The target is tRNA 2-thiouridine synthesizing protein B from Marinobacter: MASIHTLHILNKSPDHPRFQRCLTALGPEDALMLIENGVLATTTAGRLATVSGQIYALSPDLEARGLQVDDSTFVPVDYEGMVRLTTEAGQVISW

The starting binder is a nanobody: QVQLQESGGGLVQAGGSLRLSCAVSGITVSDLGLYWYRQAPGKQRELVAIIWSDGTTYYADSAKGRFTISRDNTKNTVYLQMDNLKPEDTAVYYCNAEYEYDEYWGQGTQVTVSS

The two are predicted to dock like this:
């Protein structure tokens, strides 16, 4: 049984139209994976207040931007962790 | 076509101030998140400041209290006011924006802070 119905992979920053479209598509059993410029959402976590599922952020992309995750909203993962999440999800959608 | 062009860098003594400008053409800045990054020699590029479209801002710990990001929508320009500069602030500063399917970078402007 998949622990995640859909893993949504989002590489757009909060002001990009696809960012909000992704959030609107999130279901209660879904998780959000922030990669590339999507990790900039960690600088404005209020934009994610409506997300009830887990929010992951790719550690290499955080490091490339000098970002540190210092609240419980975001779970940093490495590439191996990202691969694991994609295999655990029932489906994967890229935005 | 979208272009970002930084200016305002230079040599300044510690404790001094500089104001960086990033002129944007080809897109309207009012709806965009706008970013300043910097890269010191031998270091990874790091985020310095963000101004989001709703006016909220983010500053890296190294910049808080000393740097101020702002936007002038009528001039289609983003600014970084840098006060109380330290030698550690020496770097090439880049402005950056994400639009449609691409991200855009300026060419960078050198800031050198002497002790």
């Amino acid at each position: 049984m998949a622990s995640i119905h859909t893993l949504h992979i989002l590489n757009k920053s909060p002001d990009h139209p696809r960012f909000q479209r992704c959030l609107t598509a999130l279901g209660p059993e879904d998780a959000l994976m922030l990669i590339e410029n999507g990790v900039l959402a960690t600088t404005t976590a209020g934009r994610l207040a409506t997300v009830s599922g887990q929010i992951y952020a790719l550690s290499p992309d955080l490091e490339a931007r000098g970002l540190q995750v210092d609240d419980s909203t975001f779970v940093p993962v490495d590439y191996e962790g990202m691969v694991r999440l994609t295999t655990e999800a029932g489906q994967v959608i890229s935005w | 076509q979208v272009q970002l062009q930084e200016s305002g860098g230079g040599l300044v003594q510690a404790g001094g101030s500089l104001r960086l400008s990033c002129a944007v053409s080809g897109i309207t800045v009012s709806d965009l998140g706008l970013y300043w990054y910097r890269q010191a020699p031998g270091k990874q590029r790091e985020l310095v400041a963000i101004i989001w479209s709703d006016g909220t801002t983010y500053y890296a710990d190294s910049a808080k209290g000393r740097f101020t990001i702002s936007r002038d929508n009528t001039k289609n320009t983003v600014y970084l006011q840098m006060d109380n500069l330290k030698p550690e602030d020496t770097a090439v500063y880049y402005c950056n924006a994400e639009y449609e399917y691409d991200e855009y970078w300026g060419q960078g402007t050198q800031v050198t802070v002497s002790s």

The site combines a loop of the target, Asn11 to His16, and the adjoining Pro17 with residues in and beside helices, including Asn37, Leu40, Thr43, Thr44, Arg47 and the stretch from Glu63 to Leu67. Residues are numbered sequentially along each chain, without an antibody scheme. Replacements are always in the binder, and the partners they touch belong to the target. All structures and outcomes here are computed, and none is measured.

Design 1 combines Ile50Val and Ser53Arg in CDR2 with Glu100Asp in CDR3. Ile50 rests against Thr43, Ser53 hydrogen-bonds to Asp15, and Glu100's backbone bonds to His16. How does it compare with the start?

Prediction: The set is harmless but brings no gain, so the start is kept. Val50 loses Thr43, while Arg53 and Asp100 retain the backbone bonds, which may explain the tolerance.

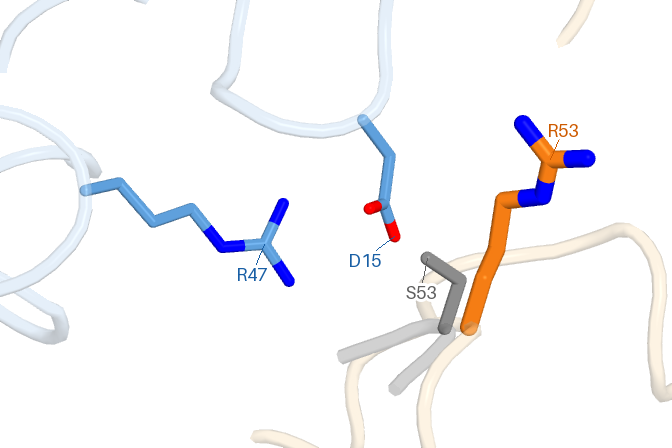
Ser53Arg near Asp15 and Arg47, with the old side chain gray, the new one orange and target residues blue. Dashes in these pictures mark polar contacts in a single prediction; some don't hold up in repeat predictions, and the text doesn't count them.

In design 2, Asp54Lys alters a CDR2 residue that forms a salt bridge with Arg47. What does reversing the charge do?

Prediction: It is harmful, and is dropped. Lys54 only grazes Arg47, and the binder's Trp52 loses several contacts. The likely cause is that two positive charges replace an attractive pair.

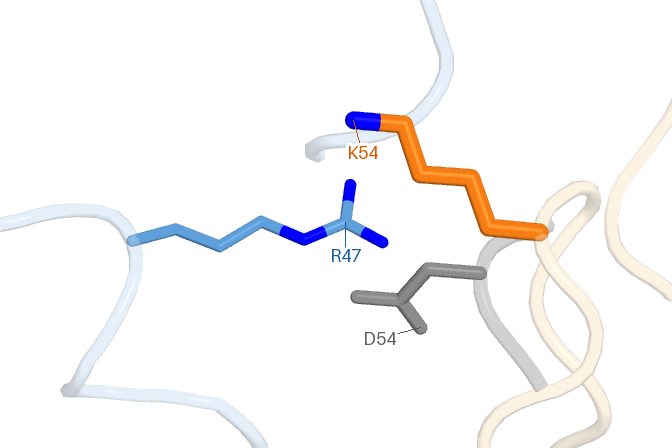
Asp54Lys beside the target's Arg47.

Design 3 pairs Leu32Ile in CDR1 with Tyr99Asp in CDR3. Leu32 just brushes Asp15, and Tyr99 has no lasting partner. What happens?

Prediction: The pair is helpful, giving a new best design so far. Ile32 still brushes Asp15, Asp99 lightly touches His16, and the binder's Glu100 now packs against Pro17. CDR3 may sit better, though neither replacement can be credited alone.

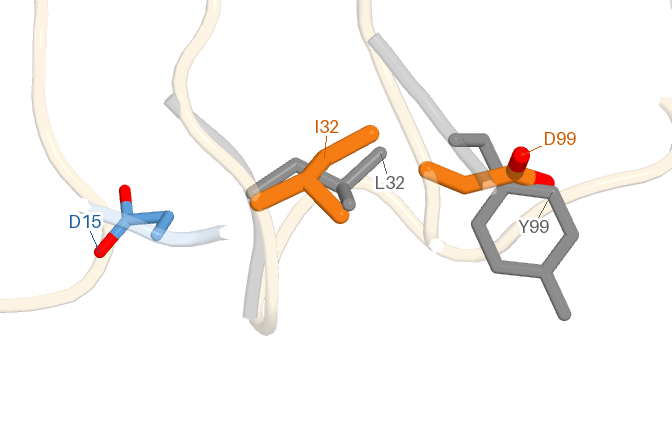
Leu32Ile and Tyr99Asp, with the target's Asp15.

Design 4 makes Ile32Ala, shrinking a side chain at the fringe of Asp15. Does its size matter?

Prediction: This is harmful, so Ile32 stays. The contacts are unchanged and offer no explanation; a larger hydrophobic side chain may support CDR1 itself.

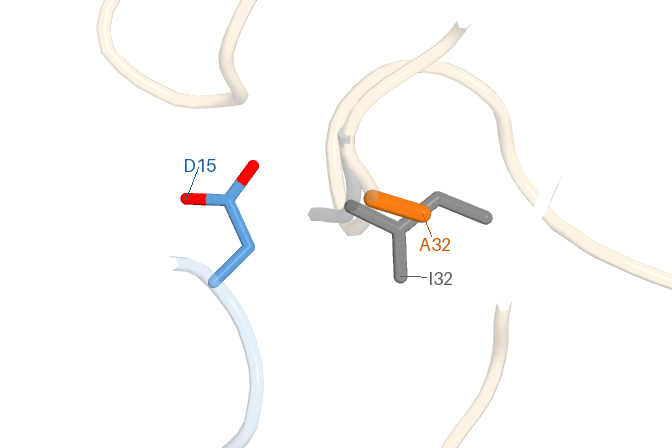
Ile32Ala near the target's Asp15.

Design 5 brings Trp52Pro and Glu98Trp. Trp52 in CDR2 covers Ser13, Pro14, Asp15, Leu40 and Thr44, while Glu98 in CDR3 bonds to Ser13 and leans on His16. How does the interface respond?

Prediction: The pair is severely harmful and is discarded. No reliable binding arrangement emerges. Proline removes a broad aromatic face and tryptophan removes a carboxylate, and either loss could be responsible.

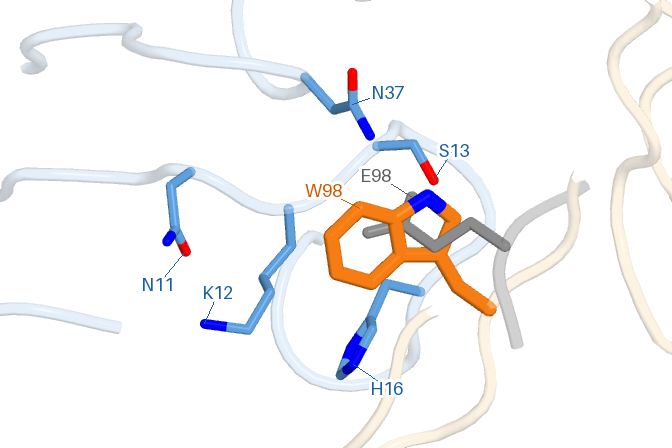
Glu98Trp beside the target's Asn11, Lys12, Ser13, His16 and Asn37.

Design 6 tries Asp99Gln and Glu100Gly. Asp99 grazes His16, and Glu100 bonds to His16 and packs against Pro17. What follows?

Prediction: Together they are very harmful, and neither is kept. Gly100 holds the backbone bond but loses Pro17, and Gln99 has no steady partner. Despite new contacts elsewhere, the binder's Glu98 no longer packs on His16 and its Glu103 releases Asn37. A more flexible, less acidic CDR3 may fit less well.

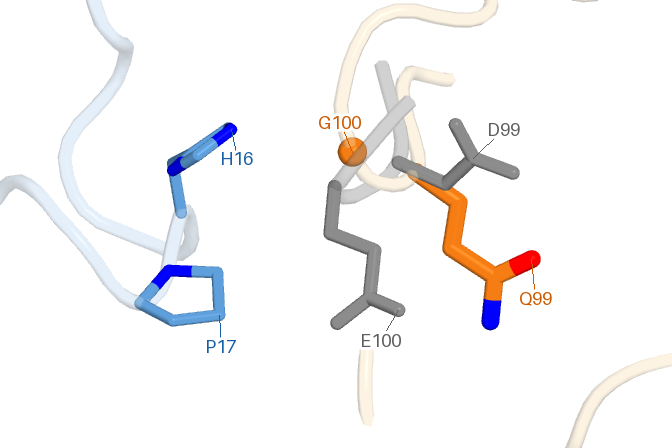
Glu100Gly and Asp99Gln, with the target's His16 and Pro17.

Design 7 carries Ile32His, Asp54Thr and Glu98Asn, at positions that brush Asp15, pair with Arg47 and bond to Ser13, respectively. What is their joint effect?

Prediction: The harm is large, and all three are rejected. His32 still brushes Asp15, but Thr54 loses the salt bridge and the shorter Asn98 loses the Ser13 bonds. Removing two polar anchors at once is a plausible cause.

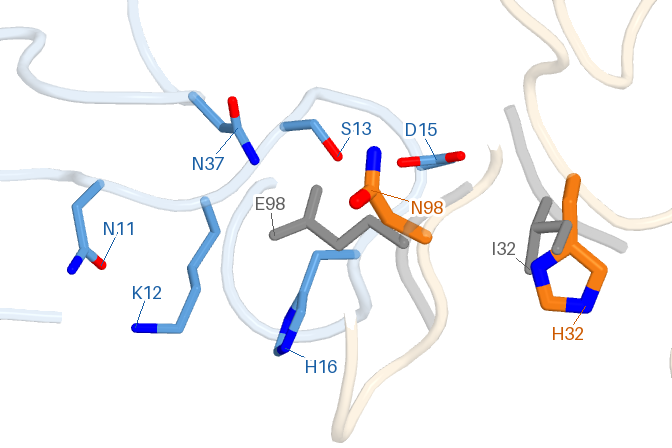
Glu98Asn and Ile32His, with the target's Asn11 to Ser13, Asp15, His16 and Asn37.

In design 8, Gly33Asp accompanies Asp99Glu. Gly33 in CDR1 bonds to Asp15 through its backbone, and Asp99 skims His16. How do these acids fare?

Prediction: They are strongly harmful and are set aside, with the binder no longer placed dependably. Asp33 might crowd or repel the target's Asp15, though Glu99 could contribute.

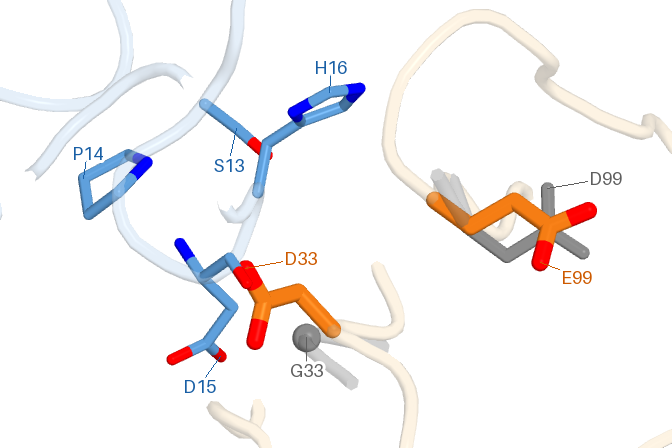
Gly33Asp and Asp99Glu laid onto the earlier design's pose, near the target's Ser13 to His16.

Design 9 makes Trp52Phe alone, at the ring covering Ser13 to Asp15, Leu40 and Thr44. What does a smaller aromatic do?

Prediction: It is helpful, and this becomes the best design so far. Phe52 keeps Pro14, Asp15 and Thr44, gives up Ser13 and Leu40, and gains Arg47. The compact ring probably fits better between the target's loop and helix.

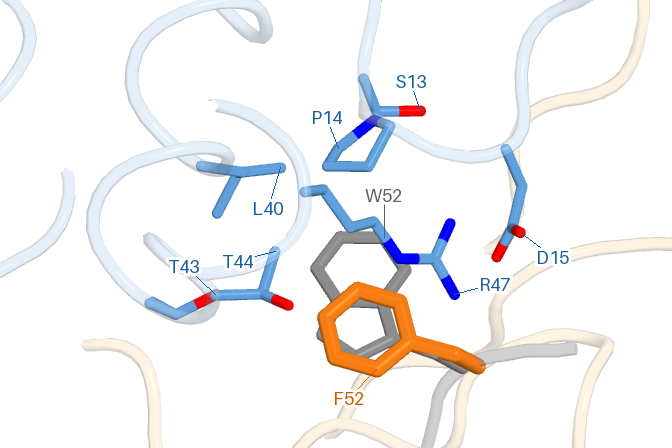
Trp52Phe among the target's Ser13 to Asp15, Leu40, Thr43, Thr44 and Arg47.

Design 10 joins Tyr35Arg, Ile50Val and Asp54Ser. Tyr35 in CDR1 bonds to Ser13 and packs against Leu40, Ile50 meets Thr43, and Asp54 pairs with Arg47. Where does this lead?

Prediction: The combination is harmful and is not adopted. Arg35 keeps only Leu40, Val50 and Ser54 lose their partners, and the binder's Phe52 leaves Arg47. Since Val50 is tolerated in design 1, suspicion falls more on the other two.

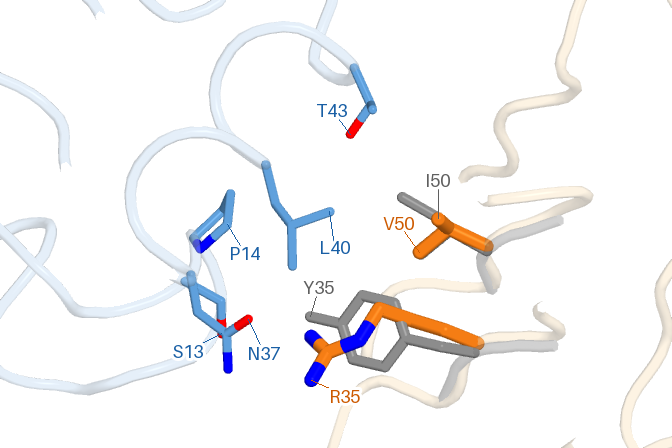
Tyr35Arg and Ile50Val, with the target's Ser13, Pro14, Asn37, Leu40 and Thr43.

Design 11 makes Gly33Lys, where the backbone bonds to Asp15. What comes of a positive charge beside that acid?

Prediction: The replacement is severely harmful, so glycine stays. No trustworthy complex is found. With both aspartate and lysine faring badly here, lack of room seems a likelier reason than charge.

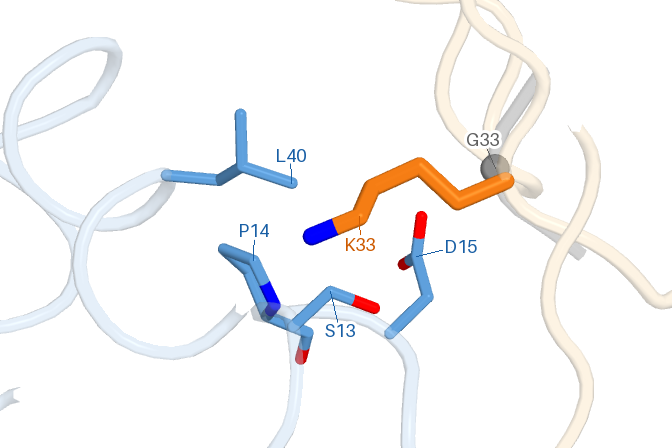
Gly33Lys laid onto the earlier design's pose, near the target's Ser13 to Asp15 and Leu40.

Design 12 has Asp31Asn in CDR1 and Thr56Ser in CDR2. Asp31 has no regular partner, and Thr56 grazes Arg47. Does anything shift?

Prediction: The pair is harmless, and the best design so far stands. Contacts stay the same, as might be expected for mild changes at the rim.

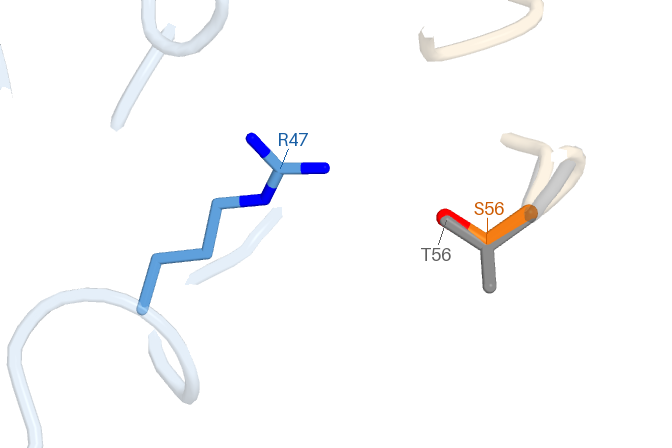
Thr56Ser near the target's Arg47.

Design 13 groups Ile32Val, Leu34Met and Thr56Ser. Ile32 brushes Asp15, Leu34 in CDR1 has no steady target contact, and Thr56 grazes Arg47. What is the result?

Prediction: These are helpful, and all three enter the best design so far. Their own contacts do not change, but the binder's framework Arg45 gains a backbone bond to Gly66, while its Tyr35 loses the bond to Ser13. Repacking beneath CDR1 might be the reason, though no replacement is isolated.

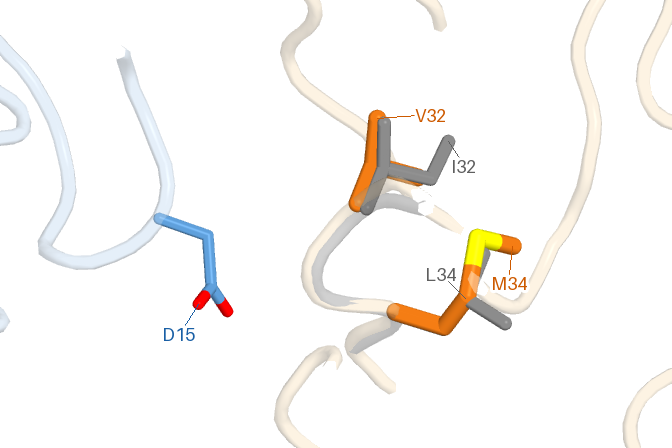
Ile32Val and Leu34Met, with the target's Asp15.

Design 14 applies Tyr35Arg, Phe52Trp and Glu98Gln. Tyr35 lies against Leu40, Phe52 covers Pro14, Asp15, Thr44 and Arg47, and Glu98 engages Ser13 and His16. How does it compare?

Prediction: It is very harmful and is abandoned. Arg35 and Gln98 both bond to Ser13, and Gln98 also bonds to Asn37, but Trp52 lacks the Arg47 contact and Gln98 leaves His16. Undoing design 9 probably explains part of the loss, and extra hydrogen bonds do not make up for it.

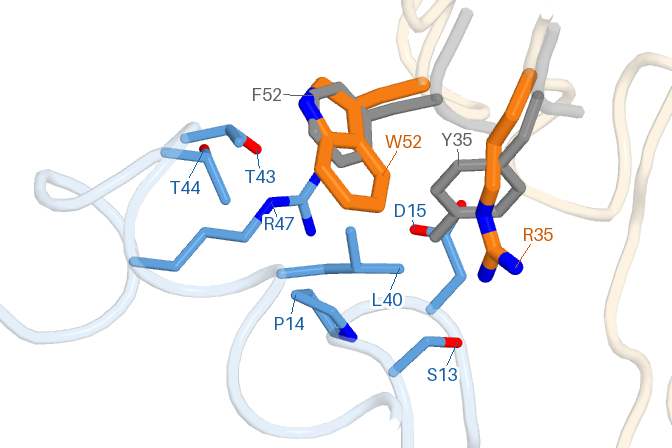
Phe52Trp and Tyr35Arg, with the target's Ser13 to Asp15, Leu40, Thr43, Thr44 and Arg47.

Design 15 changes CDR2 with Asp54Glu, Ser56Asn and Tyr58Met. Asp54 pairs with Arg47, Ser56 skims it, and Tyr58 packs against Thr43. What happens along this helix?

Prediction: The trio is strongly harmful and is left behind. The binder's placement becomes uncertain, so contacts cannot explain why. A longer acid may misalign the salt bridge, or the lost ring may matter.

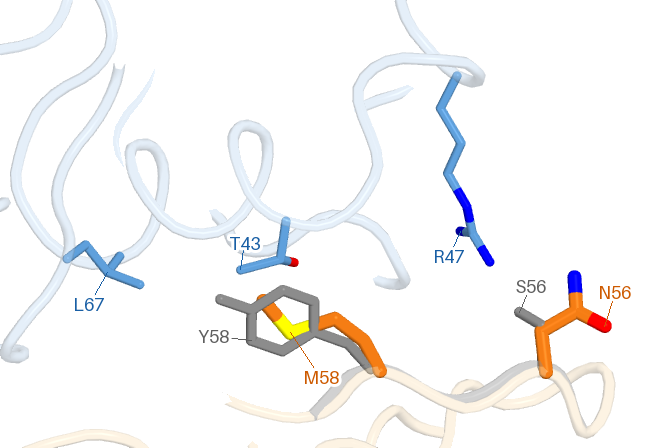
Tyr58Met and Ser56Asn laid onto the earlier design's pose, near the target's Thr43, Arg47 and Leu67.

Design 16 introduces Ser53Leu and Glu103Leu. Ser53 bonds to Asp15 through both backbone and side chain, and Glu103 in CDR3 bonds to Asn37. What does leucine do here?

Prediction: The two are harmful together and are not retained. Both leucines pack against the same partners, but the side-chain hydrogen bonds vanish, as does the bond from the binder's Gly33 to Asp15. These polar target residues probably prefer polar neighbors.

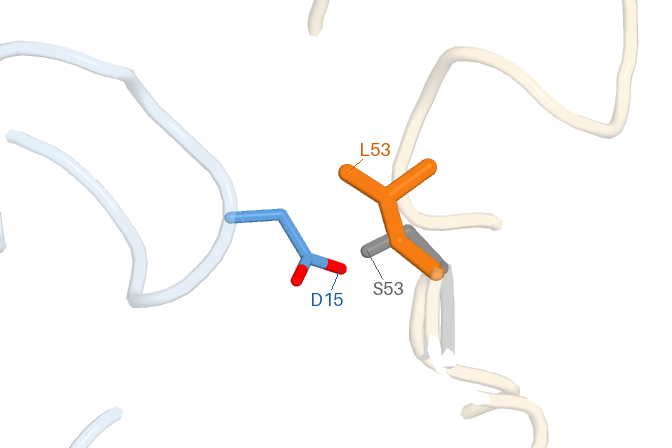
Ser53Leu beside the target's Asp15.

The best overall is design 13, predicted to be far better than the start and to have a confidently modelled interface. It carries Leu32Val, Leu34Met, Trp52Phe, Thr56Ser and Tyr99Asp: QVQLQESGGGLVQAGGSLRLSCAVSGITVSDVGMYWYRQAPGKQRELVAIIFSDGSTYYADSAKGRFTISRDNTKNTVYLQMDNLKPEDTAVYYCNAEDEYDEYWGQGTQVTVSS

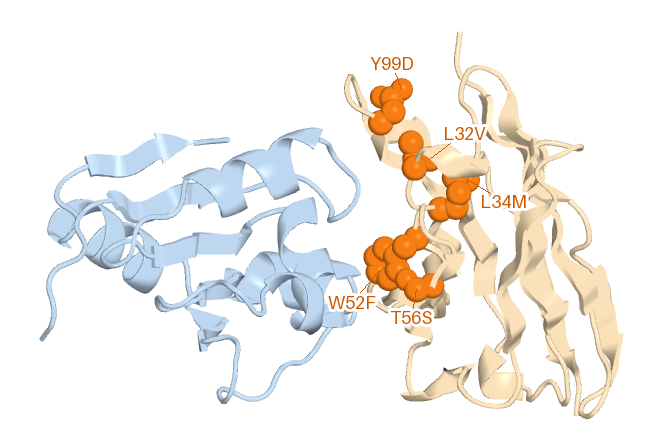
The final complex, with the target pale blue, the binder pale orange and side chains that differ from the start as orange spheres.

The predictions favor a binder that holds the target's loop with Gly33 and a polar residue at 53 against Asp15, Glu98 against Ser13 and His16, and an acid at 100 beside His16 and Pro17. Along the helix, they favor phenylalanine over tryptophan at 52, and aspartate at 54 facing Arg47. The binder's Tyr35 and Tyr58 cover Leu40 and Thr43, its Glu103 bonds to Asn37, and its untested framework residues Tyr37, Arg45 and Leu47 meet the target's Arg65 to Leu67. Position 32 appears to suit a branched hydrophobic side chain, while 31 and 56 tolerate mild changes.

The clearest things to avoid, by these predictions, are bulk at 33, a positive charge at 54 and alanine at 32. Replacing Glu98 or stripping the acids from 99 and 100 also looks risky, though that evidence comes only from combined replacements.